# Nanobody substitutions against a DUF2288 protein

The target is a DUF2288 domain-containing protein from Ectothiorhodospira.

Target sequence: MQQDPAALRAHLQGEMGVITWPELQTHFARGALLAVTDSLDLLDVAMALVRDDRDTVEDWLRSGTLRQPGIEHARDWETRRPRFQAVVVAPWVLVKESAH

Starting nanobody (VHH), numbered sequentially rather than by an antibody scheme: EVQLVESGGGLVQPGRSLTLSCAASGFTISGYTMGWYRQAPGKQRELVALILLGITRYADSVKGRFTISRDNAKNSIYLQMNSLRPEDTALYYCAKISASPGSSSGEAEVYWGQGTQVTVSS

Structure prediction before any mutation:
């Protein structure tokens, strides 16, 4: 039985939170962190992962709009200390830098 | 009907290498998170490695020694295990891992193979 998309989106939205770099460092070190660029909506990515939307996720990974951050990203984040929106979609932690 | 068939296990000496294979049928592995778990006698099953397209994740205990890989043409994943240690002795399971919403990163939906035994002993 597939989940109702509207109910799933509402659930994921309720799981979103604000996170800072010190909290993210653990997830980065474990390889669990996936970063979403400004061009993508965080909940759209979470929905695609939960619904196993393979073609969409593959396109995002190939274009780099969804990516696993590397050491260069960690260094930048350690310096700038931006805020992130985050949602857990096990086994991943999705993050997107907040504009504010 | 999803099937995952592991192979390549065996008895090896410490410091040696072994490659595990997992052939999938009933679905196309590309785009799904696939992985390897292991369970030693008397211990809980633990994550060894995950792969999602080109993204990989490893347990701390195997980083630098194990490499997960994928061959979409053969619909298979592999685990290259180098520098094996006695503590790597376990039943190794191939897994299809469905992403799951939640506040914890622990409980994804997992479909398991039957496992292949790896024994590292002098």
């Amino acid at each position: 039985m597939q989940q109702d998309p509207a109910a799933l989106r509402a659930h994921l939205q309720g799981e979103m939170g604000v996170i800072t770099w010190p909290e993210l460092q653990t997830h980065f070190a474990r390889g669990a962190l996936l970063a979403v660029t400004d061009s993508l909506d965080l909940l759209d990515v979470a929905m695609a992962l939960v619904r196993d939307d393979r073609d969409t996720v593959e396109d995002w990974l190939r274009s780099g709009t969804l990516r696993q951050p590397g050491i260069e990203h960690a260094r930048d984040w350690e310096t700038r200390r931006p805020r992130f929106q985050a949602v857990v979609v096990a086994p991943w932690v999705l993050v997107k830098e907040s504009a504010h | 009907e999803v099937q995952l068939v592991e192979s390549g296990g065996g008895l090896v000496q410490p410091g040696r290498s072994l490659t595990l294979s997992c052939a999938a049928s009933g679905f196309t592995i590309s785009g799904y998170t696939m992985g390897w778990y292991r369970q030693a006698p008397g211990k809980q099953r633990e994550l060894v490695a995950l792969i999602l397209l080109g993204i990989t994740r490893y347990a701390d205990s195997v980083k630098g020694r194990f490499t997960i890989s994928r061959d979409n043409a053969k619909n298979s994943i592999y685990l290259q295990m180098n520098s094996l240690r006695p503590e790597d002795t376990a039943l190794y399971y191939c897994a299809k891992i469905s992403a799951s919403p939640g506040s914890s990163s622990g409980e994804a939906e997992v479909y398991w193979g039957q496992g292949t035994q790896v024994t590292v002993s002098s």

All structures and binding effects here are model predictions, and experiments might show something different.

## CDR2 and the target surface around A32 and W92

Candidate 1. Binder R57, in CDR2, lies against target G31 and A32 and hydrogen-bonds to the backbone of target P91. What does R57→N do?

Result: It is predicted to impair binding, so the starting design remains the incumbent, the best so far. No reliable pose emerges, but asparagine may be too short and polar to cover this patch.

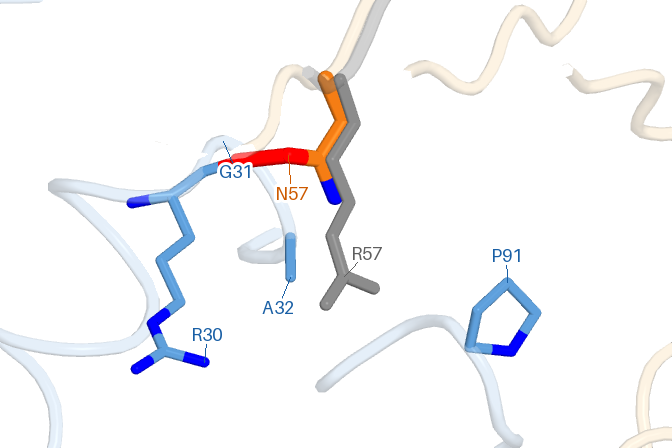
R57→N near target R30, G31, A32 and P91, with the old side chain gray, the new one orange and target residues blue. Here and below, any dashes link polar atoms that lie close in one sampled model; the text follows the consensus of the predictions, so the two can differ.

Candidate 2. Binder G31 grazes target R54, binder L53 rests on the target's helical E58 and L61, and binder R57 spans its loop patch. How does G31→Y/L53→H/R57→T fare?

Result: It ranks lower, with no dependable pose. Another short polar residue at 57 may contribute, though the substitutions cannot be separated.

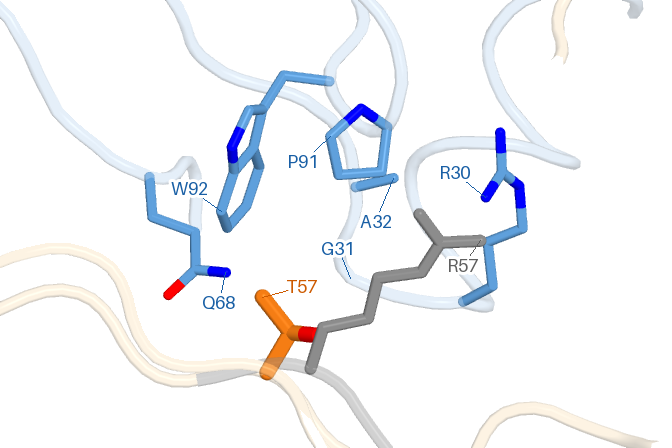
R57→T with target R30, G31, A32, Q68, P91 and W92.

Candidate 3. Binder T33, in CDR1, hydrogen-bonds to target W92, while S105 in CDR3 has no lasting partner. What follows from T33→I/S105→L?

Result: The modelled interaction gets weaker, and the binder's placement is uncertain. Isoleucine lacks threonine's hydroxyl, a possible cost beside W92, but neither substitution is tested alone.

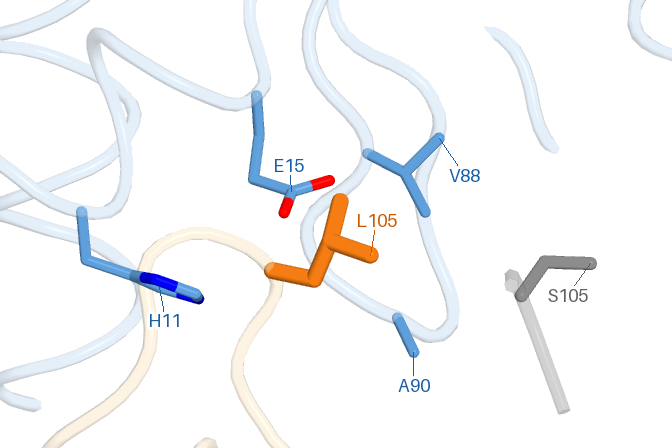
S105→L laid onto the earlier design's pose, with target H11, E15, V88 and A90.

## The base of CDR3 and target D52

Candidate 4. Binder S98 only brushes target D52 and A90. How does S98→D compare with the incumbent?

Result: It is predicted to bind more weakly. There is no trustworthy pose, but repulsion between the new carboxylate and target D52 is a reasonable inference.

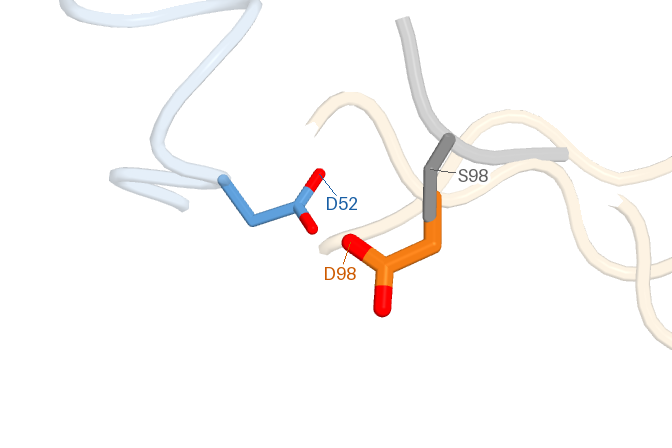
S98→D laid onto the earlier design's pose, beside target D52.

Candidate 5. Starting from the same light contacts with target D52 and A90, what does S98→T do?

Result: It is predicted to improve binding and becomes the incumbent. Binder T98 both hydrogen-bonds to target D52 and rests against it. Threonine keeps serine's hydroxyl, and its added methyl group probably fills space and helps orient that hydroxyl toward the carboxylate.

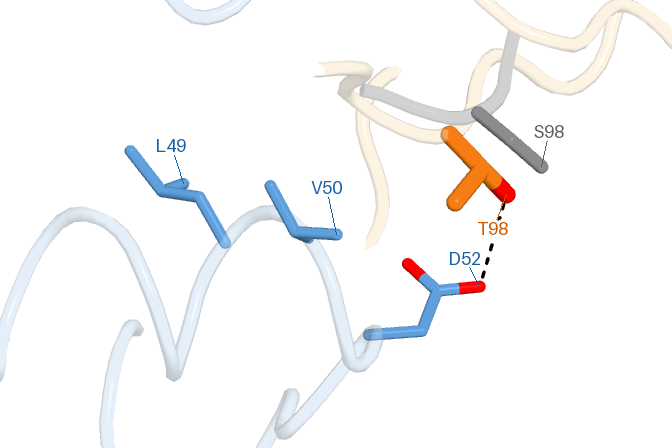
S98→T with target L49, V50 and D52.

## The surfaces around target R54, L61 and A90

Candidate 6. Binder Y32 lies against target D52 and R54, binder I55 against target L61, Q68 and W92, and binder G106 just reaches target A90. What is the effect of Y32→E/I55→L/G106→R?

Result: The candidate ranks far lower and cannot be placed reliably. Replacing an aromatic ring with an acid near D52 may be costly, although any of the substitutions could contribute.

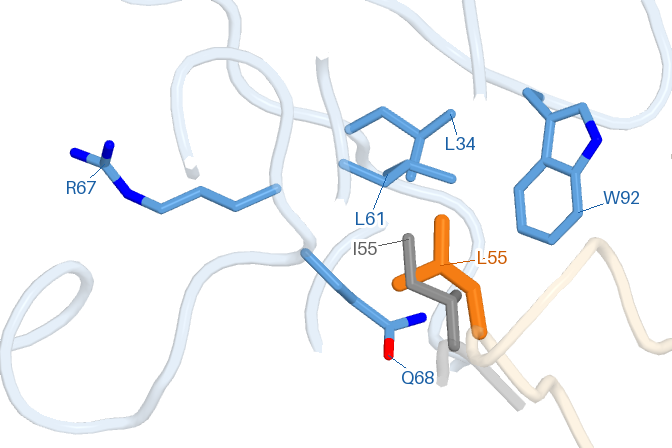
I55→L with target L34, L61, R67, Q68 and W92.

Candidate 7. Binder S100 and target A90 share a hydrogen bond between their backbones. What happens with S100→Y?

Result: Predicted binding weakens. The backbone bond survives, and binder T33 gains a hydrogen bond to target W92 relative to the incumbent, so the contacts do not explain the decline.

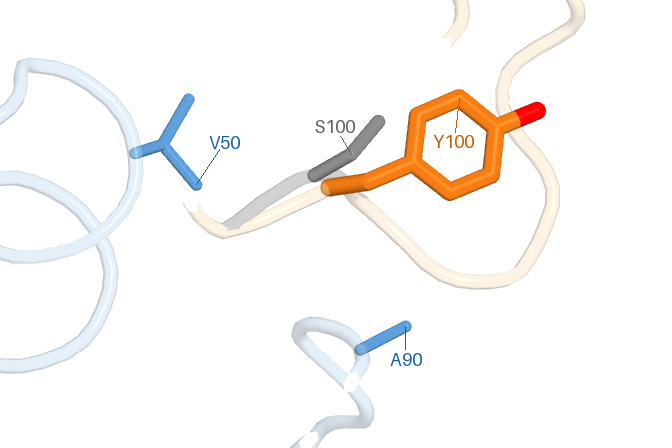
S100→Y with target V50 and A90.

Candidate 8. Binder Y32 still meets target D52 and R54, and binder I55 meets target L61, Q68 and W92. How does Y32→E/I55→L fare with G106 left alone?

Result: The modelled interaction gets much weaker, again without a credible pose. G106→R is therefore unnecessary for a large loss, but the shares of the other two remain unresolved.

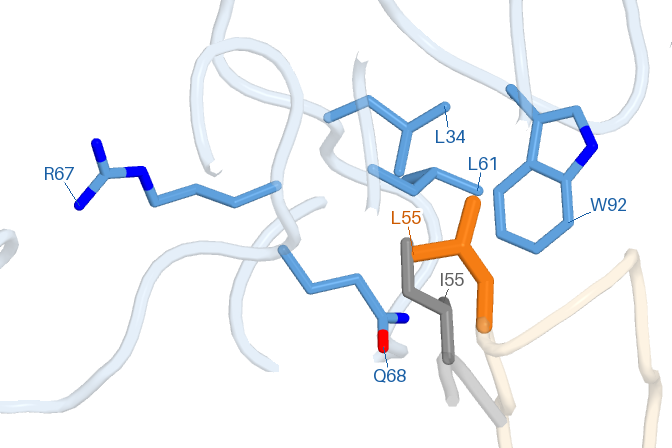
I55→L among target L34, L61, R67, Q68 and W92.

Candidate 9. Binder A99, in CDR3, sits against the hydrophobic target residues L49 and V89. What does A99→M do?

Result: It is predicted to impair binding greatly. No firm pose shows why, but alanine may already fill the available space. Methionine would then match the site's chemistry while exceeding its size.

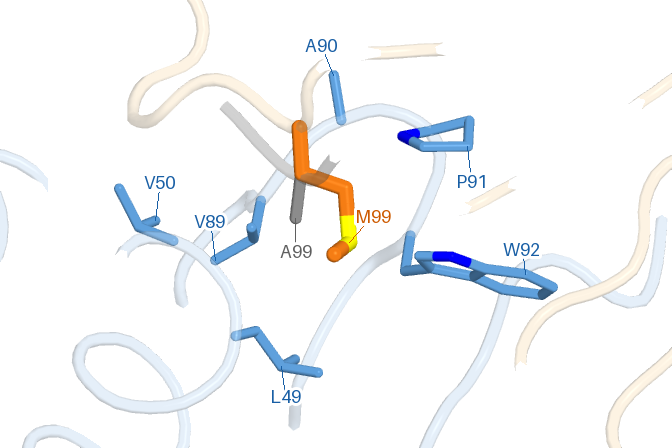
A99→M with target L49, V50, V89, A90, P91 and W92.

Candidate 10. Binder I55 contacts target L61, Q68 and W92, and binder T98 hydrogen-bonds to target D52. Where does I55→L/T98→S rank?

Result: It ranks far lower, with its pose unresolved. Restoring serine undoes the gain of candidate 5, yet this loss appears larger than that gain, suggesting that I55→L also hurts. Leucine has isoleucine's size but branches farther from the backbone, which may fit this surface less well.

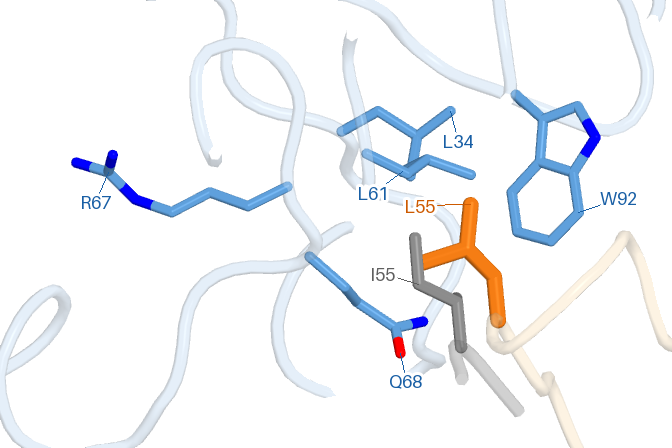
I55→L beside target L34, L61, R67, Q68 and W92.

## The CDR2 face and neighbouring loops

Candidate 11. In the incumbent, binder L53 touches target E58, L61 and R62. Binder R57 covers target G31 and A32 and hydrogen-bonds to the backbones of target R30 and P91. What comes of L53→F/R57→M?

Result: The pair is predicted to bind more tightly, and both substitutions join T98 in the incumbent. F53 lies on target V57, E58 and L61, while M57 contacts target G31, A32, P91 and W92. Broader nonpolar packing plausibly outweighs arginine's lost hydrogen bonds, though neither substitution can be credited alone.

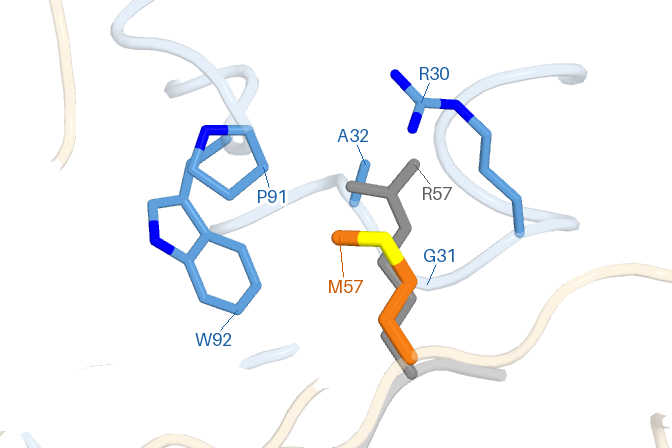
R57→M with target R30, G31, A32, P91 and W92.

Candidate 12. Binder M57 now covers target G31, A32, P91 and W92. In CDR3, S105 lacks a stable contact and E109 skims target Q2. What does M57→L/S105→L/E109→Q do?

Result: The modelled interaction gets stronger, making this the incumbent. L57 keeps target G31, A32 and W92, L105 settles against target A90, and Q109 only grazes target M1. The added packing at 105 may help, but it is not isolated. Its presence here also points tentatively to T33→I as the difficulty in candidate 3.

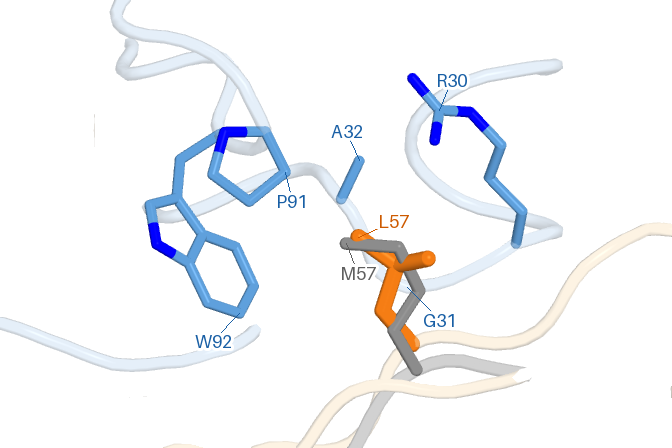
M57→L with target R30, G31, A32, P91 and W92.

Candidate 13. Binder L52 rests on target W92, the backbone of binder T56 hydrogen-bonds to target Q68, and binder T98 engages target D52. How does L52→I/T56→L/T98→K fare?

Result: It is predicted to bind much more weakly, and no convincing pose is found. Lysine complements D52 in charge but may be too long for threonine's place. The CDR2 substitutions could also be responsible.

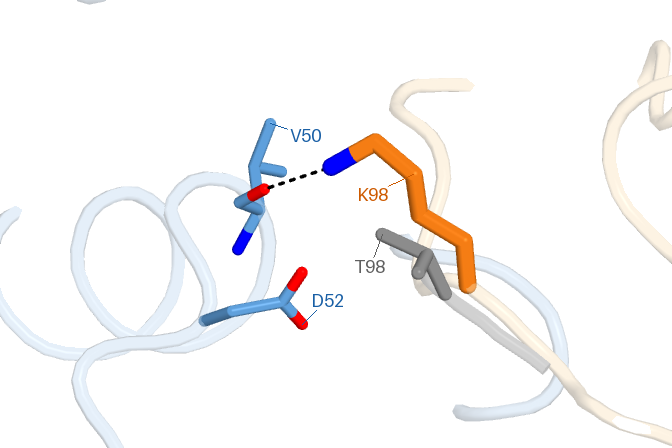
T98→K with target V50 and D52.

Candidate 14. Binder Y32 and T98 both contact target D52, with Y32 also reaching target R54. What follows from Y32→L/T98→G?

Result: The candidate ranks lower. L32 retains both partners, whereas G98 loses D52 and only brushes target A90. The missing threonine contacts are the likelier cause, although leucine may also replace the ring imperfectly.

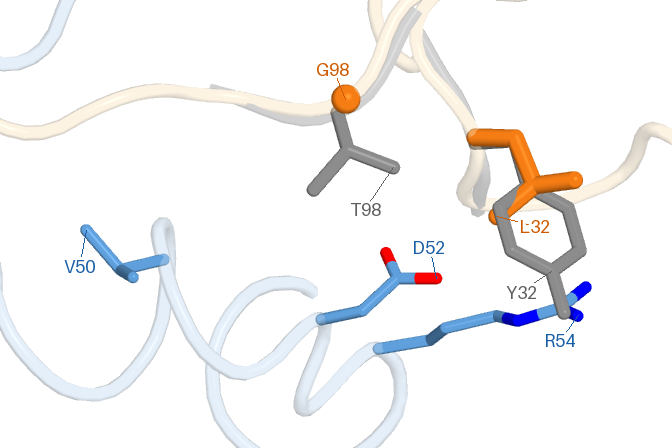
Y32→L/T98→G with target V50, D52 and R54.

## The CDR3 tip between target H11 and V88

Candidate 15. Binder P101 nestles among target M1, H11, L12 and V50, while binder G102 pairs its backbone with those of target V88 and A90. What is the effect of P101→W/G102→L?

Result: Predicted binding falls sharply, and the geometry is left uncertain. Proline restricts the backbone and glycine permits unusual angles, so bulky replacements may distort this loop as well as crowd the target.

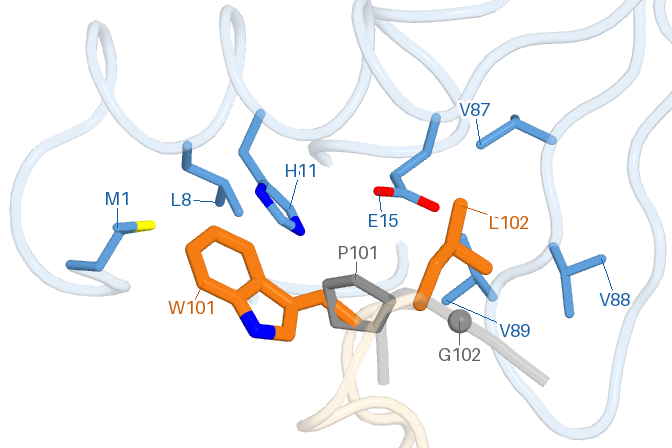
P101→W/G102→L with target M1, L8, H11, E15, V87, V88 and V89.

Candidate 16. With binder P101 against the same target residues, M1, H11, L12 and V50, what does P101→S do alone?

Result: The modelled interaction gets far weaker. S101 hydrogen-bonds to target H11 and still touches L12, but the packing against M1 and V50 disappears, and binder G102 loses its backbone bond to target V88. Proline probably supplies both nonpolar surface and a loop shape that the new hydrogen bond cannot replace.

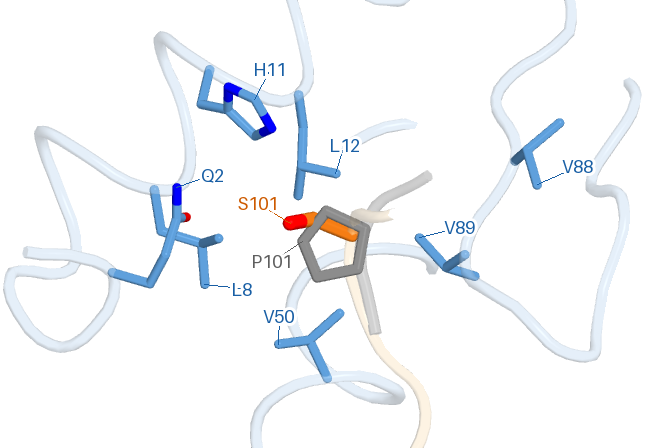
P101→S with target Q2, L8, H11, L12, V50, V88 and V89.

## CDR1 and the rim of the interface

Candidate 17. The backbone of binder S30 hydrogen-bonds to target R54, binder Y32 covers target D52 and R54, and binder Y58 pairs backbones with target R30. Where does S30→Q/Y32→T/Y58→Q rank?

Result: It ranks lower. Only faint contacts remain at these positions: Q30 with target R54 and E58, T32 with R54, and Q58 with R30. Binder L57 also leaves target W92, and binder T98 loses its hydrogen bond to target D52. The spread of losses suggests a shift in how the binder sits, attributable to no single substitution.

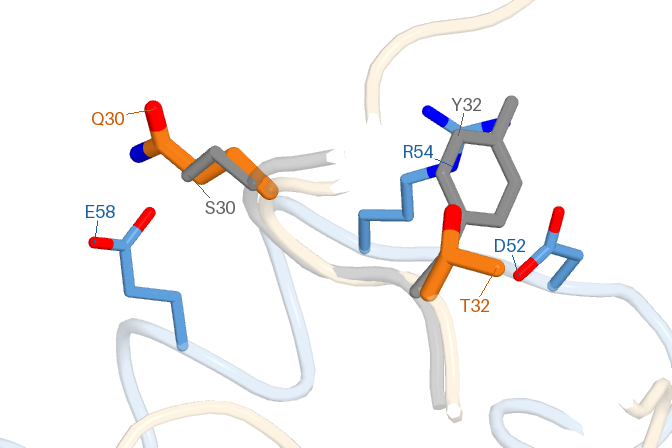
S30→Q/Y32→T with target D52, R54 and E58.

Candidate 18. Binder S30 holds target R54 through its own backbone, and binder L105 rests on target A90. What happens with S30→D/L105→F?

Result: The pair is predicted to impair binding. D30 keeps the backbone bond but shows no added salt bridge to R54, while F105 leaves A90 and scarcely reaches target H11. Lost packing at 105 is a plausible cause, though a cost from aspartate cannot be excluded.

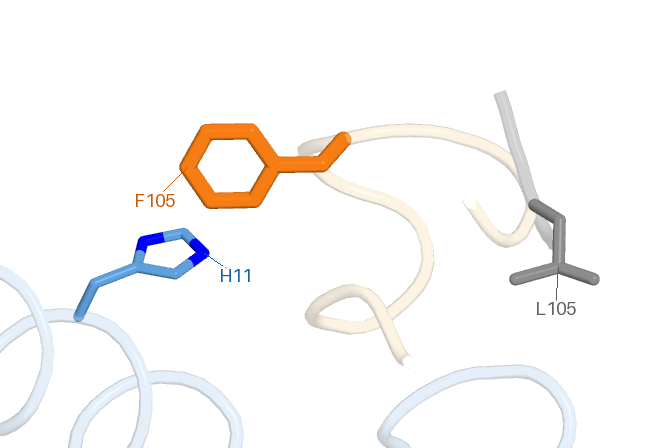
L105→F near target H11, with the old binder laid onto the new pose.

## The whole interface

The best design overall is candidate 12, which carries L53→F/R57→L/S98→T/S105→L/E109→Q. It ranks far higher than the start, and its interface is predicted with moderate confidence.

Final sequence: EVQLVESGGGLVQPGRSLTLSCAASGFTISGYTMGWYRQAPGKQRELVALILFGITLYADSVKGRFTISRDNAKNSIYLQMNSLRPEDTALYYCAKITASPGSSLGEAQVYWGQGTQVTVSS

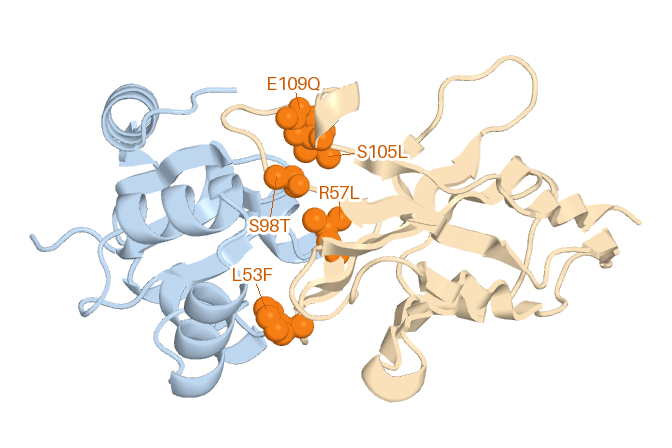
The final complex, with the target pale blue, the binder pale orange and side chains that differ from the start as orange spheres.

In CDR3, where single substitutions give the clearest evidence, the predictions favor threonine at 98 to hydrogen-bond to target D52, a small alanine at 99 against target L49 and V89, and proline at 101 against target H11, L12 and V50. Small residues at 100 and 102 accompany backbone pairing with target V88 and A90. An acid at 98, bulk at 99 or 100, and serine at 101 are each disfavored.

Elsewhere the evidence comes mostly from combined substitutions. The predictions favor a nonpolar CDR2 face over target L61 and W92, with leucine at 52 and 57, phenylalanine at 53 and isoleucine at 55. They also lean toward binder Y32 beside target D52 and R54, and binder L105 on target A90. They argue against short polar residues at 57 and, more tentatively, against an acid at 32 or a change of branching at 55.